Client: Which surface of the target, a cobalt transporter from Lachnospiraceae, does this nanobody cover?

Target: MHLVHDENGNLIVHGDHNHEDHHDHTHHHEPKDENLAVLTYMLQHNEHHATELVQMAEKLEKEGFSDTAAEIREGVENFHKANAHLKKALEALNK

Starting nanobody: QVQLVESGGGLVQAEGSLRLSCLVSGDVGSIYILGWYRQAPGKQREFVARISDSDTISYADSVRGRFTISKDNSKKTLYLQMGSLQPEDTAVYYCRLISGKIYWGQGTQVTVSS

A model of the two together, with the target as the first chain:
Amino acid sequence: MHLVHDENGNLIVHGDHNHEDHHDHTHHHEPKDENLAVLTYMLQHNEHHATELVQMAEKLEKEGFSDTAAEIREGVENFHKANAHLKKALEALNK
Amino acid sequence: QVQLVESGGGLVQAEGSLRLSCLVSGDVGSIYILGWYRQAPGKQREFVARISDSDTISYADSVRGRFTISKDNSKKTLYLQMGSLQPEDTAVYYCRLISGKIYWGQGTQVTVSS
């Protein structure tokens, strides 16, 4: 079970978790799988958001808002640094 | 949406080799974990091998040295090269993807005869 945003930005819970209460307990559910799914989701969306912010900064630069564009670019760099830590966590958890 | 289609299963003699493929289709992000699992009759599904988008690889002890996982990004295909096959390797083999959600393929039967 994990938390994601839908196309409208609403926070929703995604899960592929079935509880069988009798003879079918063969469904394998590893505790780390949900955390791996959440980390992959967040990293993918963070990369997508960073791309959108770069495009916004480029547009603002062309429109003459260079100081604004520069601050957004600094934000994107910090975002990449944060994502690098999350990627290391993902790889460590996957081991 | 995302789909996983396994192929390459079949009947093979002990000590033989077989190569499984899993074609991954749909919008899969840049961060993912692909893997192979298997389920023998009367047993729980078990881990076989996995590979991340960064090429970090892990194997179950029972297959280490005999099986090789790989991927071809241009073909969007995950592979499992299985060598030195034994009857206890008989199972349905499943492709699994973790990329925001957990996806499973339908499985492909591998039968190893003595």

Consultant: Mostly helical surface: the target's Asp33 to Glu47, and Lys87 to Asn94. Numbering is sequential along each chain, not an antibody scheme. Every structure and effect on binding here comes from computation, not experiment.

Client: Each variant builds on the reference, the best design so far, and all mutations are the binder's. What about Gly29→Leu/Ile98→Phe?

Consultant: It scores far below the start, with no reliable placement. Gly29 in CDR1 only grazes the target's Gln44, while Ile98 in CDR3 rests against its Asp33, Leu36 and Ala37. Either larger residue might crowd the interface.

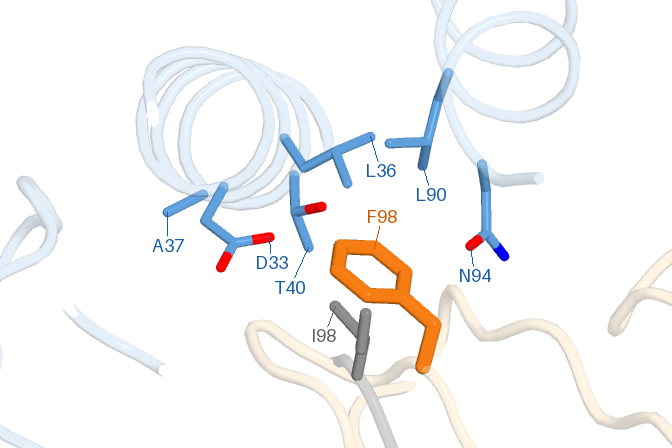
Ile98→Phe near the target's Asp33, Leu36 and Ala37, with old side chain gray, new orange and target residues blue. The close-ups each come from a single predicted structure, whose polar contacts are dashed; a bond that most other predictions lack is treated as absent in the text.

Client: And Asp53→Asn/Ser54→His, in CDR2?

Consultant: That ranks lower, and its pose is uncertain. In the reference, Asp53 forms a salt bridge with the target's Lys87, and Ser54 hydrogen-bonds to that lysine. Removing the charge and enlarging its neighbor may disrupt this arrangement.

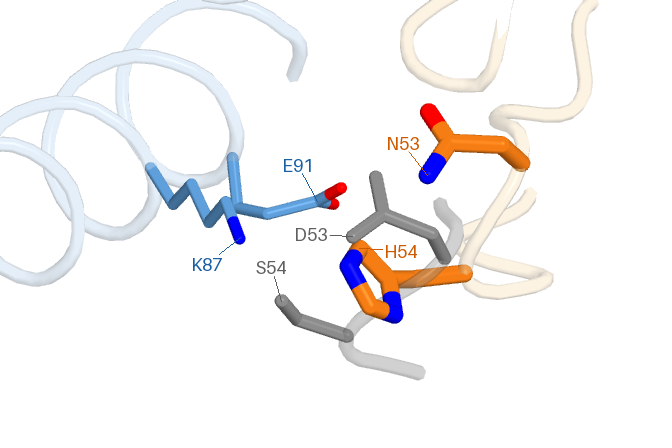
Asp53→Asn/Ser54→His beside the target's Lys87 and Glu91.

Client: What does Ile31→Tyr do in CDR1?

Consultant: It scores above the start and becomes the reference. Tyrosine gives up isoleucine's contact with the target's Thr40 but keeps Leu43, Gln44, Lys87 and the backbone hydrogen bond to Gln44. The binder's Val28 gains a backbone bond to Gln44, while its Tyr37 loses a bond to the target's Glu30. A broad ring plausibly suits these long side chains.

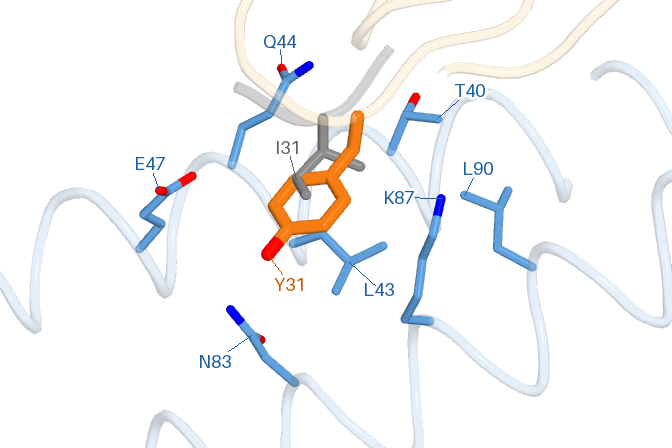
Ile31→Tyr among the target's Leu43, Gln44 and Lys87.

Client: How about Ile102→Phe in CDR3?

Consultant: The variant ranks higher, so Phe102 joins Tyr31 in the reference. Isoleucine by now only brushes the target's Asp33, whereas the ring lies against Leu11, Asp33 and Ala37, apparently filling unused space. The binder's Tyr37 also gains a hydrogen bond to Asp33, and its Thr56 a backbone bond to the target's Asn94.

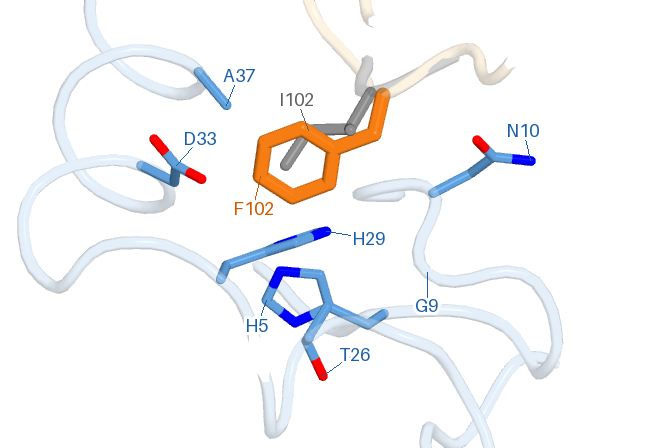
Ile102→Phe near the target's Asn10, Asp33 and Ala37.

Client: Ser54→Arg/Lys101→Tyr?

Consultant: Far below the reference. Tyr101 reaches the target's Ile12, where lysine has no steady partner. But Arg54 replaces a hydrogen bond to the target's Lys87 with a nearby like charge, and the binder's Asp53 loses its salt bridge there. Repulsion is a plausible, unisolated cause.

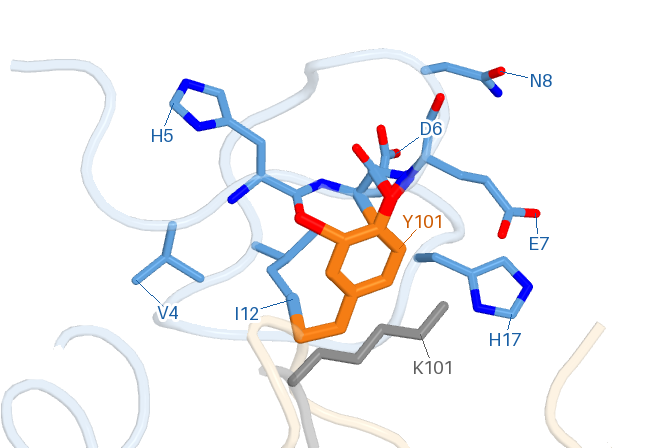
Lys101→Tyr near the target's Asn8 and Ile12.

Client: What happens with Ser52→Lys/Phe102→Met?

Consultant: It ranks much lower. Lys52 trades serine's hydrogen bond to the target's Glu91 for a salt bridge and bonds to the target's backbone. However, Met102 touches the target's His29 and Asp33 without reaching Leu11 or Ala37, and the binder's Ser54 switches from Lys87 to Glu91. The lost ring or the rearranged CDR2 may outweigh the new bonds.

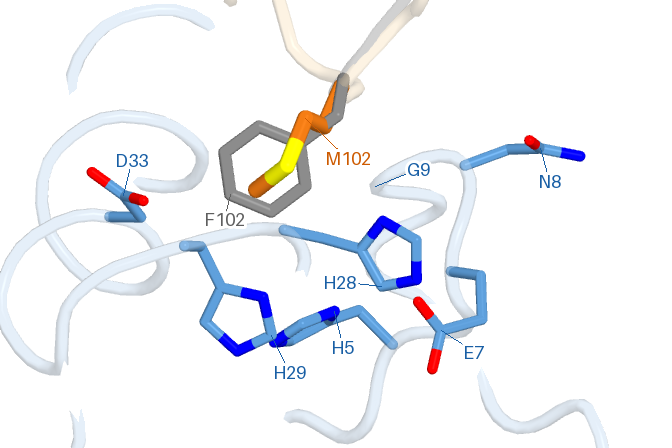
Phe102→Met near the target's His29 and Asp33.

Client: And Ser54→Tyr/Phe102→Lys?

Consultant: This scores far below the reference, without a dependable pose. It removes both the small partner of the target's Lys87 and the ring against its Leu11 and Ala37, so either loss could be responsible.

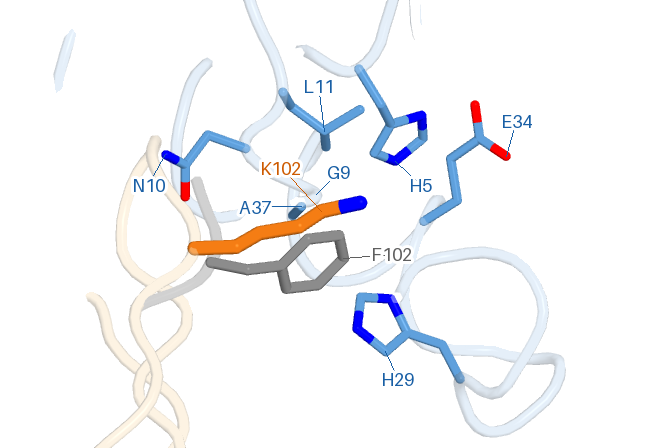
Phe102→Lys, overlaid on the earlier pose, near the target's Leu11, Glu34 and Ala37.

Client: What about Lys101→Glu alone?

Consultant: It ranks about level, and the reference keeps lysine. Glutamate merely skims the target's Val13. With neither residue really engaged, charge here seems to matter little.

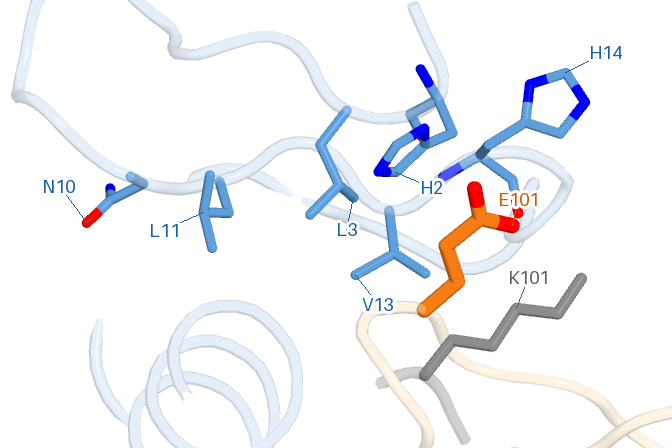
Lys101→Glu near the target's Leu11 and Val13.

Client: How does Ser58→Ala/Arg96→Lys fare?

Consultant: It scores above the reference, and both mutations carry forward. Ala58 in CDR2, like serine, only grazes the target's Asn94 and Lys95; Lys96 in CDR3 preserves the salt bridge to its Asp33. The binder's Ile33 and Phe102 gain contact with the target's Leu36 and Asn10, respectively. The fit may be subtly closer, but neither mutation can be credited alone.

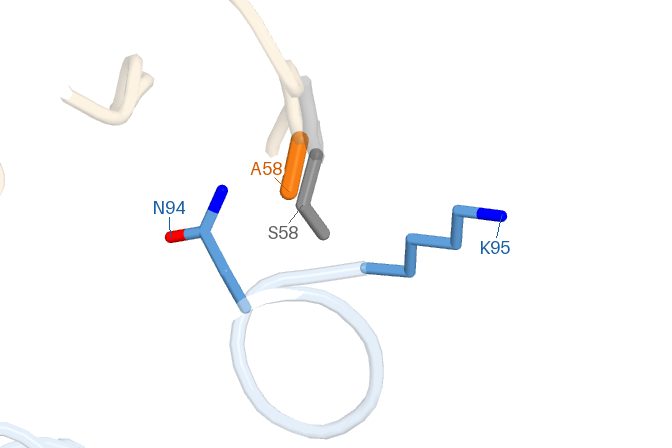
Ser58→Ala beside the target's Asn94 and Lys95.

Client: Thr56→Leu, in CDR2?

Consultant: That ranks far lower. Threonine hydrogen-bonds to the target's Glu91 and touches Lys95. Leucine keeps the backbone bond to Asn94 but can only lean against Glu91, and the binder's Ser52 loses its own bond to that glutamate. The carboxylate probably needs those hydroxyl partners.

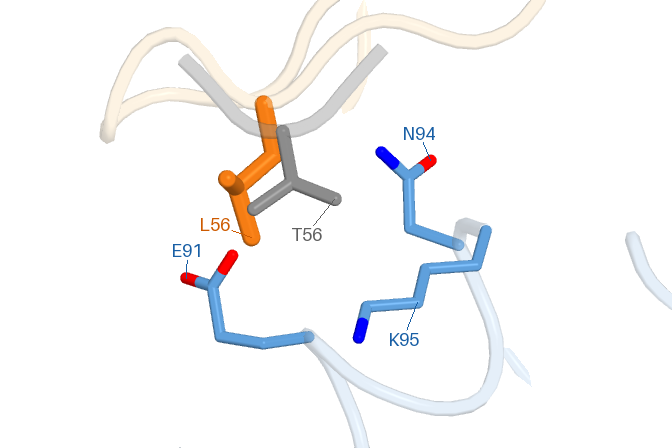
Thr56→Leu beside the target's Glu91, Asn94 and Lys95.

Client: And Arg50→Ser in the same loop?

Consultant: It scores well below the reference, with no trustworthy placement. Although near the target's positive Lys32, arginine lies against Asn94 and hydrogen-bonds to its side chain and backbone. Serine likely cannot reach that far.

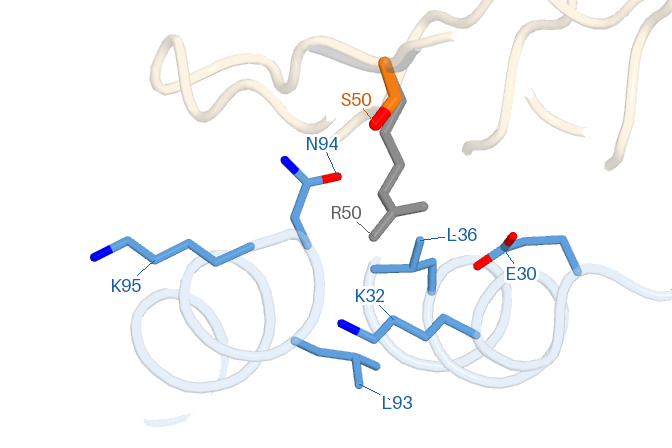
Arg50→Ser, overlaid on the earlier pose, near the target's Lys32 and Asn94.

Client: What does Ile98→Val do?

Consultant: The variant ranks much lower. Valine, one carbon smaller, still meets the target's Leu36 and Ala37 but loses Asp33. That suggests a closely fitted site, though the contact change seems modest for such a drop.

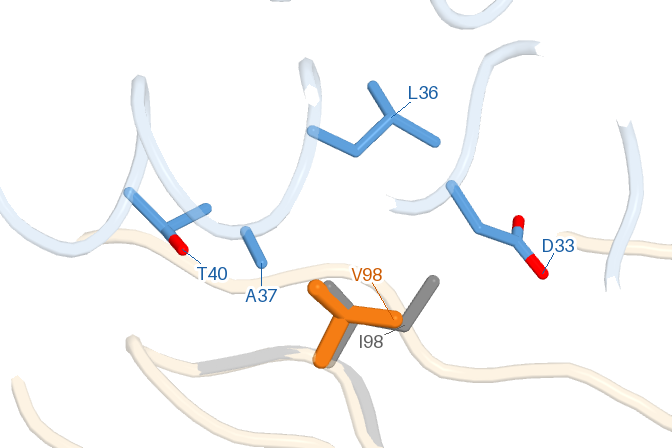
Ile98→Val against the target's Asp33, Leu36 and Ala37.

Client: Tyr31→His/Ser99→Gly?

Consultant: Below the reference. His31 keeps tyrosine's contacts and adds hydrogen bonds to the target's Glu47 and Lys87. Yet Gly99 in CDR3 forfeits serine's bond to the target's Gln44, and the binder's Ser54 loses Lys87. The new bonds may simply not repay those losses.

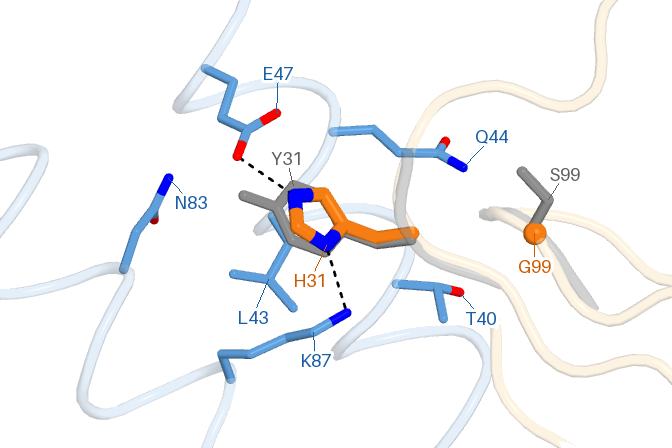
Tyr31→His/Ser99→Gly near the target's Gln44, Glu47 and Lys87.

Client: How about Tyr31→Ile/Phe102→Leu?

Consultant: It ranks far lower. Ile31 regains the target's Thr40 but no longer lies against Gln44 and Lys87. Phe102 in the current reference spans the target's Gly9, Asn10, Asp33, Glu34 and Ala37, with a backbone bond to Asn10; leucine only brushes Asp33 and Ala37. This fits the earlier gains from each ring.

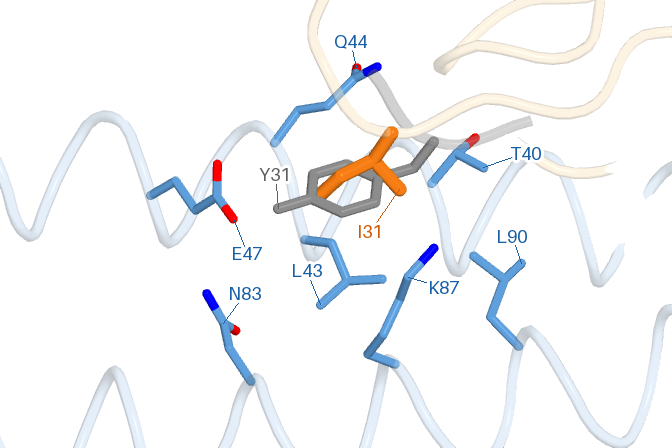
Tyr31→Ile among the target's Thr40, Leu43, Gln44 and Lys87.

Client: And Gly29→Asn/Tyr31→Phe?

Consultant: The pair scores below the reference. Phe31 retains tyrosine's contacts and adds the target's Glu47, while Asn29 settles against Gln44. The binder's Val28, however, loses its backbone bond to Gln44. Either glycine's flexibility or tyrosine's hydroxyl could be what is missing.

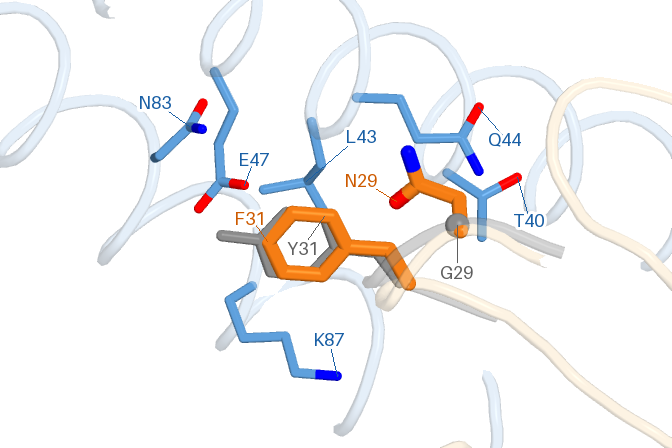
Gly29→Asn/Tyr31→Phe near the target's Leu43, Gln44 and Glu47.

Client: What about Arg50→Leu?

Consultant: It ranks much lower, and no pose is convincing. Leucine offers bulk but cannot make arginine's hydrogen bonds to the target's Asn94. Taken with the serine result, this suggests the position needs both reach and hydrogen-bond donors.

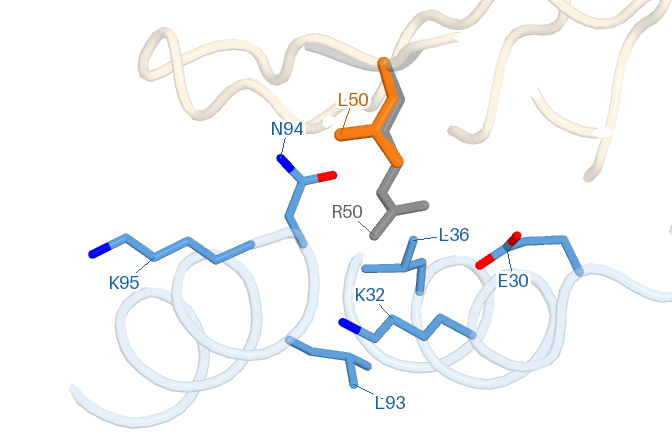
Arg50→Leu, overlaid on the earlier pose, near the target's Lys32 and Asn94.

Client: Which design is best overall?

Consultant: The one with Ile31→Tyr/Ser58→Ala/Arg96→Lys/Ile102→Phe. It scores far above the start, and its predicted interface is moderately confident.

Final nanobody: QVQLVESGGGLVQAEGSLRLSCLVSGDVGSYYILGWYRQAPGKQREFVARISDSDTIAYADSVRGRFTISKDNSKKTLYLQMGSLQPEDTAVYYCKLISGKFYWGQGTQVTVSS

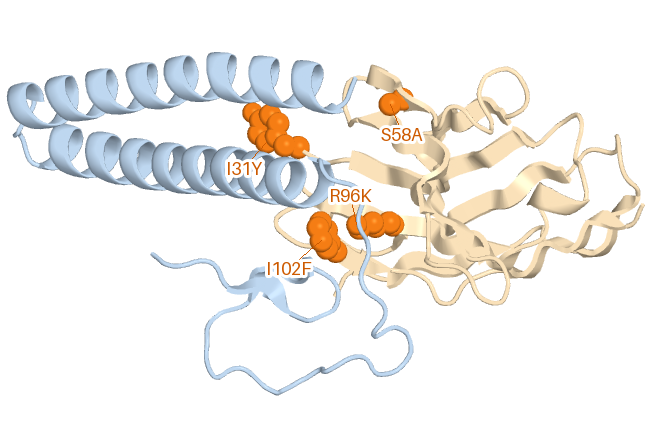
The final complex, with target pale blue, binder pale orange and side chains differing from the start as orange spheres.

Client: So what does this target want from a binder?

Consultant: The predictions favor aromatic rings at two binder positions: Tyr31 across the target's Leu43, Gln44 and Lys87, and Phe102 between its Asn10 and the helix bearing Asp33 and Ala37. They favor isoleucine at binder position 98, against the target's Leu36 and Ala37.

The favored CDR2 is polar, with Arg50 reaching the target's Asn94, the hydroxyls of Ser52 and Thr56 meeting its Glu91, and Asp53 and Ser54 holding its Lys87. In CDR3, the best design pairs Lys96 with the target's Asp33 and Ser99 with its Gln44, while position 101 tolerates either charge.

The predictions argue against shortening the binder's Arg50 or Ile98, or putting leucine at 56. Variants that enlarge Gly29 or Ser54, or remove Phe102's ring, also rank lower, although each carries a second mutation. Extra bonds at one position are no guarantee of better predicted binding when established contacts disappear elsewhere.